# A minibinder for a Chloroflexota metallo-beta-lactamase domain protein

The surface this binder covers is made mostly of β-strands and loops, with a little helix at its edge. It belongs to a metallo-beta-lactamase domain-containing protein from unclassified Chloroflexota, and the sequence shown may be just one domain.

Target: MSLAFRWLGVAGVELRVDGQRLAVDPFFTRPSLMGLINPVRPNAQLVAEKLPACEFVLVTHSHWDHIMDVPDVLRHTQATAIGSVNTCQLLRVLGVDDLQLKETQAGDKLSLGAF

Starting binder: SKIEAELVVDEEDVAIMEVEITEGDETVTFTFTYEFDDDGEVISLTMRMEITEDGVTEVYEYEAQGEGWVEVNN

Backbone model:
């Protein structure tokens, strides 16, 4: 078993298990002091640079600032996002295809696959 | 390898995600603990990694600081 982990910044963590990539709360877009005047926006190029491949995205919290980059990650990587009902509904509003969403609730264990 | 994930806690100020990876007699469990302030900003991210191999268990705990992980002293 080959294991690696990397902090993506803020809330984001990448786990690698035998070449498979799992992201937890990937969040790359950050407001700056100059950005306080302008709305914070997703940065798809930064997302693609920081997380070029990923099979699963785990979303632990449904706040807008925690899920801002998730749609671009899912679009770029074709990953499956796993989160609460509220999280998945927010992702649907943000344009994520229901086929890439898997709803869970606290206490439920989900199998992500066997390798 | 078998990977299982569980959202253990999903509350306003705390989120806990557990990822368990099993291969034969080896088990690795990651526990990510997030703490949030009243504005929803992350004020703490801790990762606990528990590795069991051949009946022997080792525990590592890290806190995200600056640009990387810092081991938590016991």
């Amino acid at each position: 078993m080959s294991l690696a982990f990397r902090w993506l910044g803020v809330a984001g963590v990448e786990l690698r298990v035998d070449g498979q990539r799992l992201a937890v709360d990937p969040f790359f877009t950050r407001p700056s002091l100059m950005g306080l005047i302008n709305p914070v926006r997703p940065n798809a190029q930064l997302v693609a640079e920081k997380l070029p491949a990923c099979e699963f995205v785990l979303v632990t919290h449904s706040h807008w600032d925690h899920i801002m980059d998730v749609p671009d990650v899912l679009r770029h990587t074709q990953a499956t996002a796993i989160g609460s009902v509220n999280t998945c509904q927010l992702l649907r509003v943000l344009g994520v295809d229901d086929l890439q969403l898997k709803e869970t609730q606290a206490g439920d264990k989900l199998s992500l696959g066997a390798f | 390898s078998k990977i299982e994930a569980e959202l253990v806690v999903d509350e306003e100020d705390v989120a806990i995600m557990e990822v368990e990876i099993t291969e034969g007699d080896e088990t690795v469990t990651f526990t990510f603990t997030y703490e949030f302030d009243d504005d929803g900003e992350v004020i703490s991210l801790t990762m606990r990694m528990e590795i069991t191999e051949d009946g022997v268990t080792e525990v590592y705990e890290y806190e995200a600081q600056g640009e990387g992980w810092v081991e938590v002293n016991n």

Every structure here is modelled, and every outcome is a prediction drawn from those models, not a measurement. Each candidate makes one mutation in the working design, the best binder so far, and is compared with it.

## The binder's strands and connecting loops

Problem: What does V19I, in the binder's second strand, do?

Solution: The ranking holds level. Isoleucine adds a carbon to a branched, strand-friendly side chain, but neither this candidate nor the start has a reliable placement on the target.

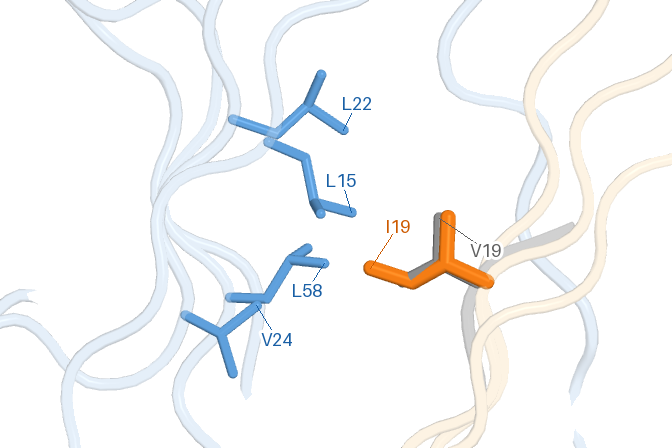
V19I near target Leu15, Leu22, Val24 and Leu58, with the old side chain gray, the new one orange and target residues blue. These views use one predicted model apiece and draw its polar contacts as dashes; the text goes by what most predictions agree on, which may be fewer bonds.

Problem: How does F36Y fare in the third strand?

Solution: It ranks about the same. The ring gains a hydroxyl, yet the binder's position remains uncertain.

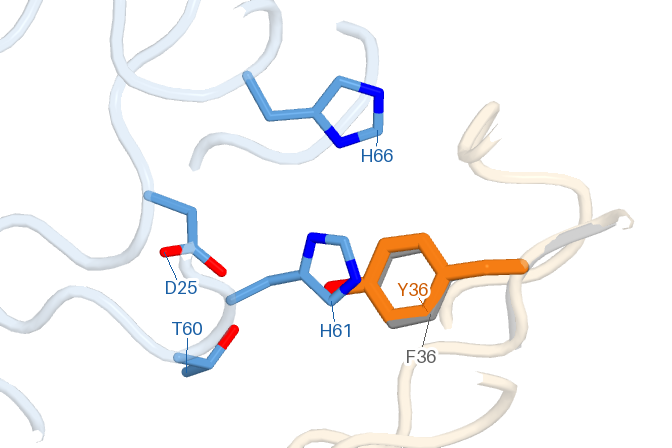
F36Y with target Asp25, Thr60, His61 and His66.

Problem: What follows from the loop mutation E41D?

Solution: Predicted affinity is essentially unchanged. Aspartate keeps the negative charge on a shorter side chain, and no dependable binding mode emerges.

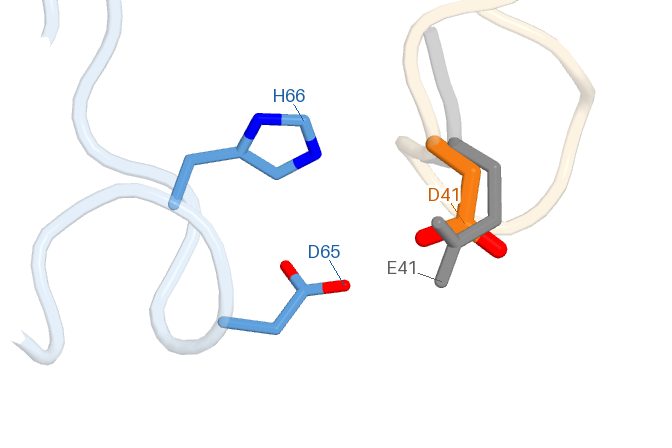
E41D with target Asp65 and His66.

Problem: How does the second strand respond to I21P?

Solution: The candidate ranks lower. Neither version docks convincingly, so contacts cannot explain this, but proline lacks a backbone NH and may disrupt the strand.

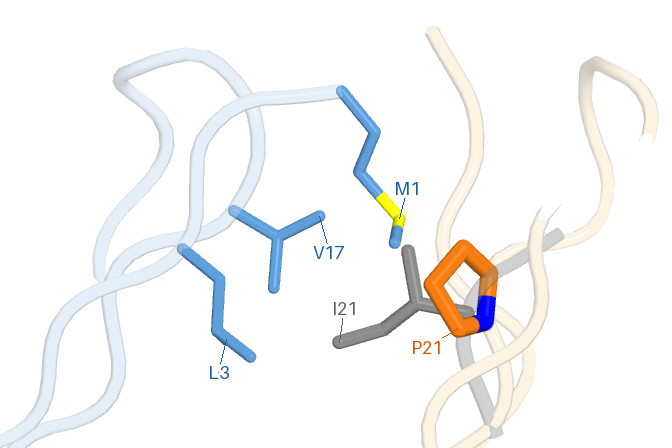
I21P with target Met1, Leu3 and Val17.

Problem: What about V8T, in the first strand?

Solution: Predicted affinity falls. Threonine swaps a methyl for a hydroxyl, so lost hydrophobicity might be responsible, though there are no trustworthy contacts to check.

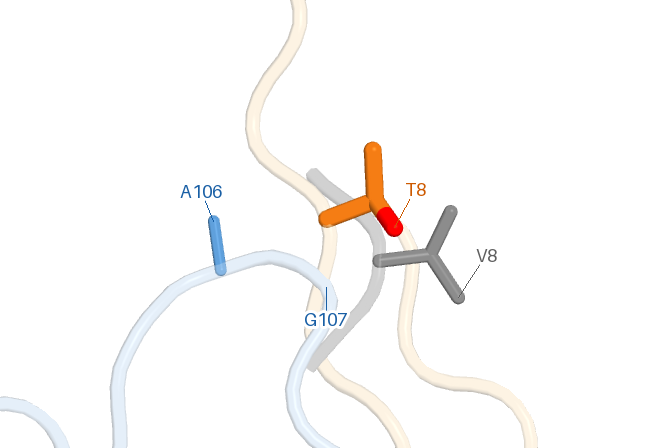
V8T with target Ala106 and Gly107.

Problem: Where does M47L, in the fourth strand, rank?

Solution: It ranks alongside the working design. One hydrophobic side chain replaces another, and the docking stays unresolved.

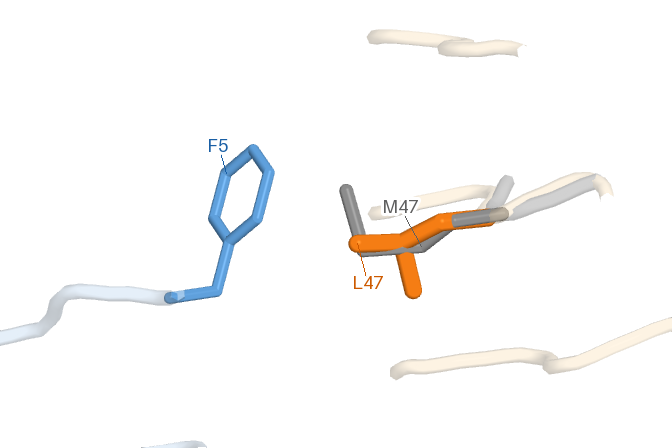
M47L with target Phe5.

Problem: What is the effect of E4Q, in the first strand?

Solution: The ranking hardly moves. Removing this negative charge does not settle the binder on the target.

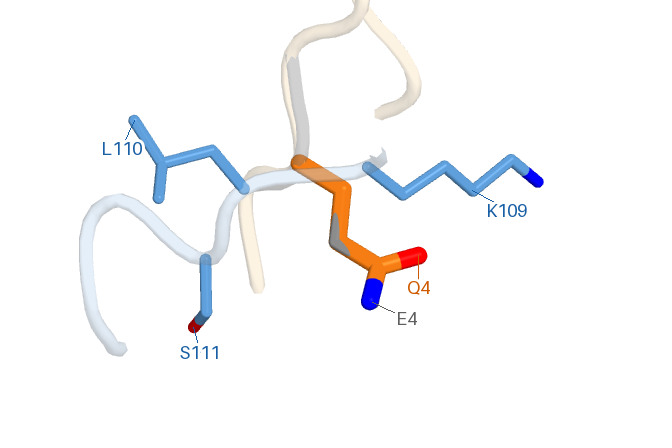
E4Q with target Lys109, Leu110 and Ser111.

Problem: What happens with E12L, in a loop?

Solution: Predicted affinity stays much the same. Trading an acid for a hydrophobic side chain still leaves the placement uncertain, and the starting sequence remains the working design.

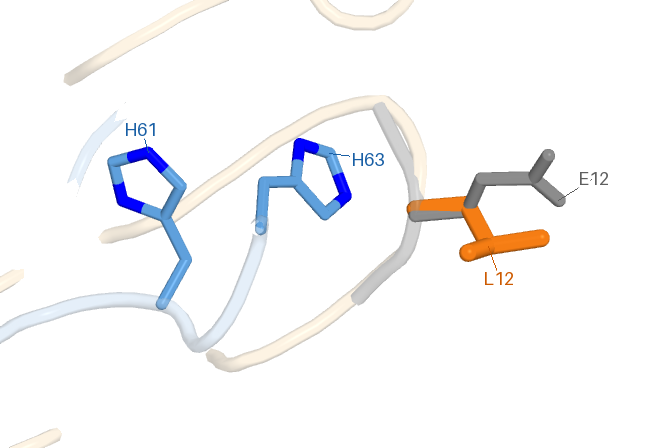
E12L with target His61 and His63.

## The face of the binder's sheet

Problem: What does M17W do in the second strand?

Solution: Predicted affinity rises, and the mutation is carried forward. The binder now has a credible placement, with Trp17 lying against target Leu58, Val59, Thr60 and Ile82 and hydrogen bonding to the Val59 backbone. The broad, rigid indole probably anchors this largely hydrophobic patch better than flexible methionine.

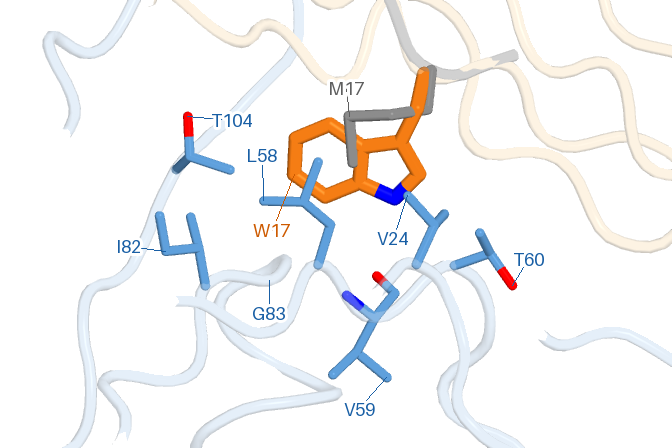
M17W with target Leu58, Val59, Thr60 and Ile82.

Problem: How does M49V, in the fourth strand, compare?

Solution: It ranks about level. Binder Met49 rests on target Phe5, whereas the shorter valine makes no lasting contact. Binder Tyr62 also leaves Phe5, and binder Val28 leaves target Met1, so these contacts seem dispensable here.

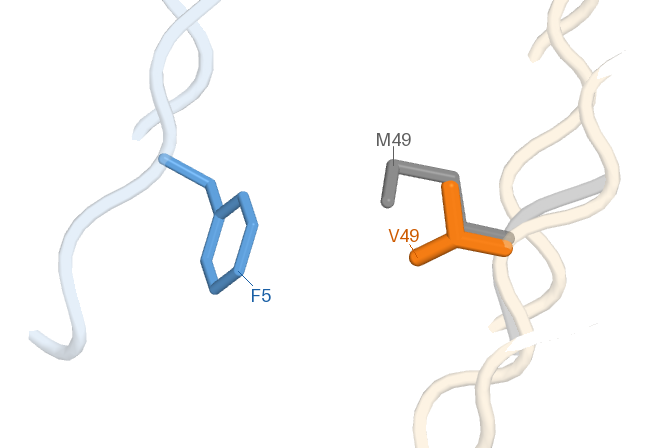
M49V with target Phe5.

Problem: What comes of E26D, in the third strand?

Solution: There is little change in predicted affinity. The shorter acid gives up glutamate's contact with target Met1, and binder Tyr62 leaves target Phe5. New contacts from binder Ser1 and Ile3 to target Phe115 may compensate. The working design still carries only M17W.

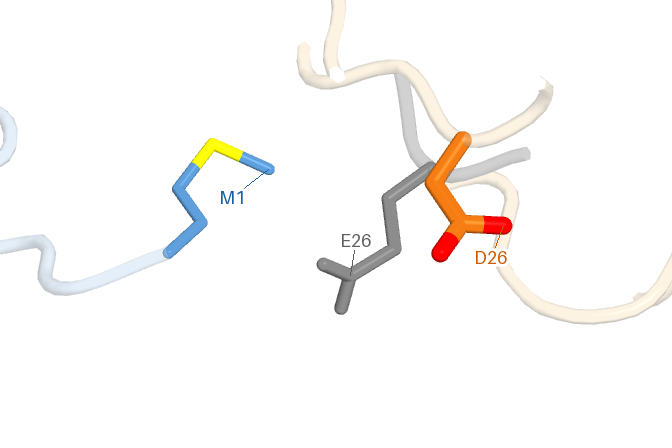
E26D with target Met1.

## Loops along the interface

Problem: What does Q65G do in the binder's C-terminal loop region?

Solution: It ranks far higher and joins the working design. Binder Gln65 only grazes target Trp7, but Gly65 hydrogen bonds to it through the backbone. Binder Leu45 also reaches Trp7, binder Trp69 shifts from target Trp7 and Val13 to Ala4 and Arg6, and binder Met49 leaves target Phe5. Glycine's small size and backbone freedom plausibly let the loop settle more closely.

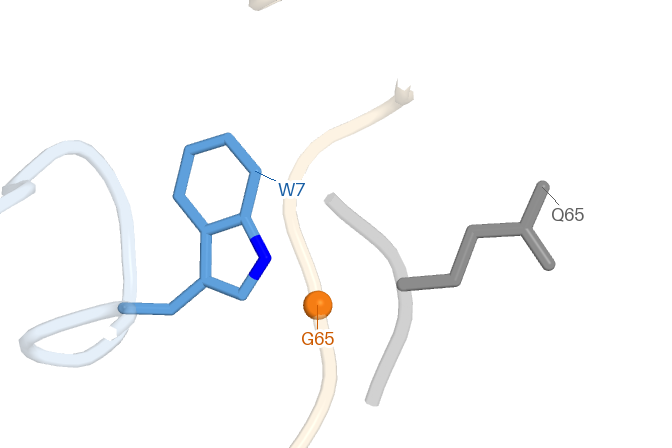
Q65G with target Trp7.

Problem: How does the loop mutation D39E fare?

Solution: The ranking is much as before. The backbone of binder Asp39 hydrogen bonds to target His63, while Glu39 only brushes that residue, suggesting the bond contributes little.

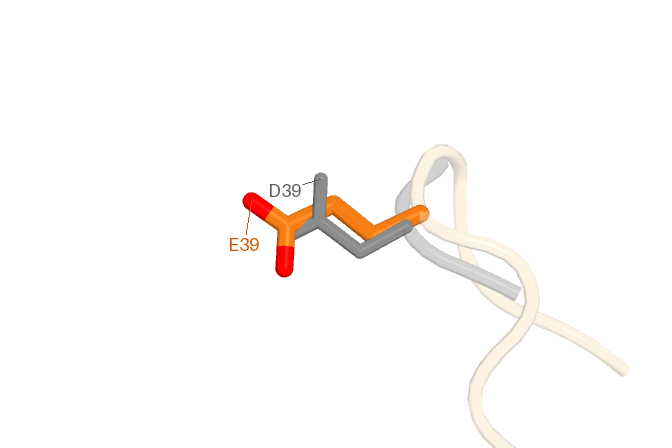
D39E, with no target residue close enough to be drawn.

Problem: What follows from V70I, near the binder's C-terminus?

Solution: Predicted affinity rises, and the working design becomes M17W+Q65G+V70I. Both valine and isoleucine lie against target Phe5 and pair with its backbone, so the local contacts do not explain the gain, although the extra carbon may improve the fit. Elsewhere, binder Leu45 and Ala64 reach target Gly12 and Val10 respectively, while binder Trp17 loses its hydrogen bond to target Val59.

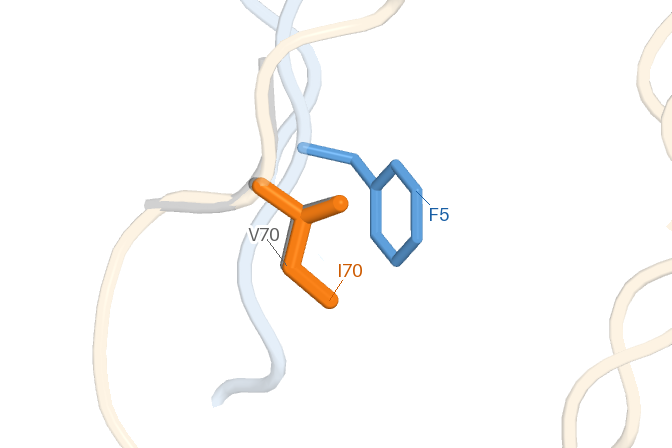
V70I with target Phe5.

Problem: What does S1R do at the binder's N-terminus?

Solution: The candidate ranks lower. Binder Ser1 hydrogen bonds to target Asp18 and pairs with the backbone of target Phe115. Arginine forms a salt bridge with Asp18 and touches target Val17, but loses that pairing. Binder Ile3 leaves Val17, Ala5 leaves target Leu58, and Glu6 gives up its bond to target Gly107 as binder Leu7 gains one. The bulky side chain seems to disturb the first strand more than the salt bridge repays.

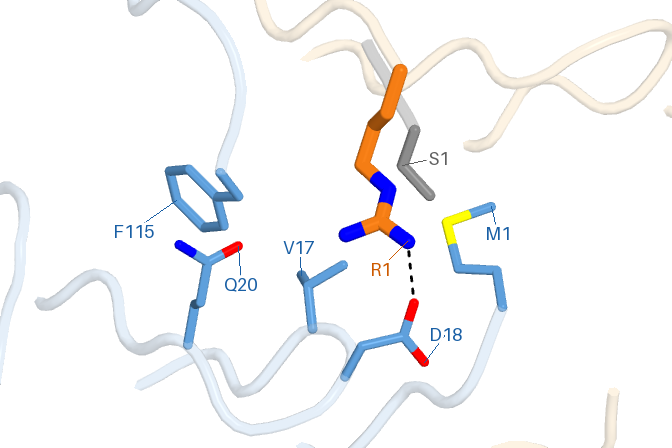
S1R with target Val17, Asp18 and Phe115.

## Around target Ala11

Problem: How does Y34A, in the third strand, compare?

Solution: Predicted affinity falls. Binder Tyr34 nestles against target Ala11, Val24, Asp25 and Thr60, hydrogen bonding to Asp25 and the Ala11 backbone. Alanine keeps none of this and probably leaves a gap. Binder Leu45 and Ala64 also lose target Gly12 and Val10, and new hydrogen bonds to target Met1 and Gly107 apparently do not make up the loss.

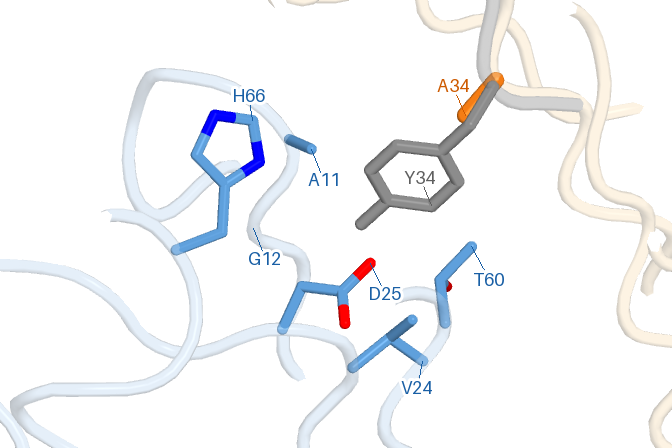
Y34A with target Ala11, Val24, Asp25 and Thr60.

Problem: And Y34W, at the same position?

Solution: This one ranks about level with the working design, so tyrosine stays. Tryptophan keeps the Ala11 backbone bond and the packing on target Val24, Asp25 and Thr60, though not the Asp25 hydrogen bond or the packing on Ala11. Nearby, binder Trp17 takes over from binder Phe32 on Val24 and regains its bond to target Val59. Together with the alanine result, this suggests that a large ring with a hydrogen-bond donor matters more than tyrosine itself.

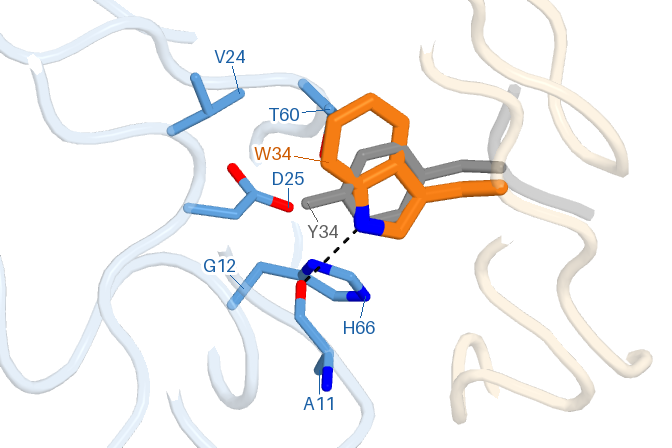
Y34W with target Ala11, Val24, Asp25 and Thr60.

Problem: What is the effect of the loop mutation A64Q?

Solution: Predicted affinity holds steady, and alanine is kept. Both residues touch target Trp7. Glutamine replaces packing on target Val10 with a hydrogen bond to its backbone, while binder Met47 loses Trp7, an apparently even trade.

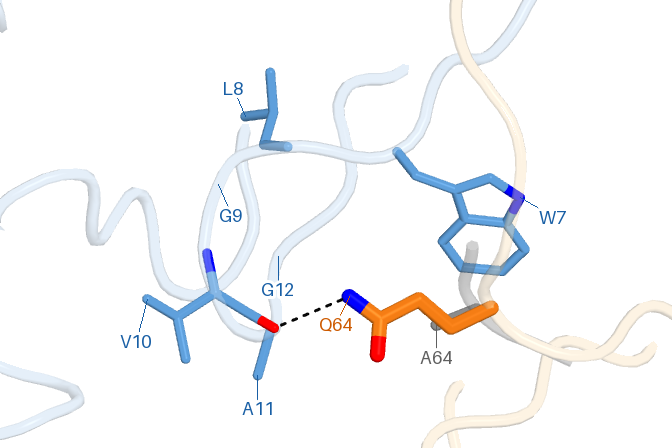
A64Q with target Trp7 and Val10.

## The whole interface

The best design is M17W+Q65G+V70I. It ranks far higher than the start, and its interface is predicted with confidence.

Final binder: SKIEAELVVDEEDVAIWEVEITEGDETVTFTFTYEFDDDGEVISLTMRMEITEDGVTEVYEYEAGGEGWIEVNN

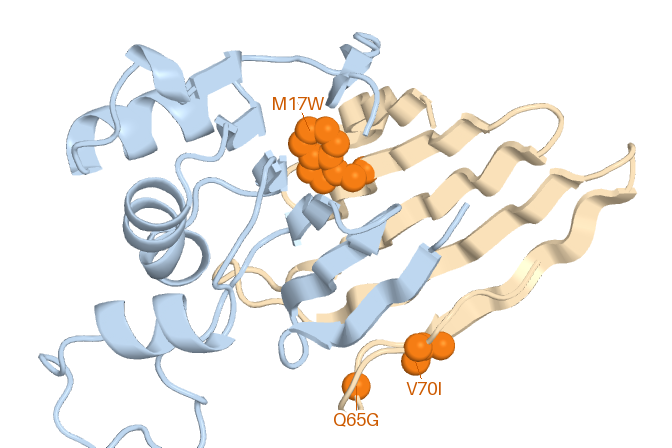
The final complex, with the target pale blue, the binder pale orange and the side chains that differ from the start as orange spheres.

The predictions favor a binder that lays hydrophobic side chains across this target and secures its edges with backbone hydrogen bonds. Two large aromatics appear central: tryptophan at binder position 17, against target Leu58, Val59, Thr60 and Ile82, and tyrosine or tryptophan at 34, between target Ala11, Val24, Asp25 and Thr60.

At one edge, the models prefer glycine to glutamine at binder position 65, beside target Trp7, and isoleucine to valine at 70, on target Phe5. At the other, serine is preferred to arginine at position 1, where it begins a run of backbone pairing with target Phe115, Gly113, Leu112 and Leu110.

The predictions argue against shrinking position 34 to alanine or giving up that pairing for a salt bridge. Proline at 21 and threonine at 8 are also disfavored, though both were tried before the binder had a reliable placement. The changes tried at 26, 39, 49 and 64 alter individual contacts with little effect on predicted affinity.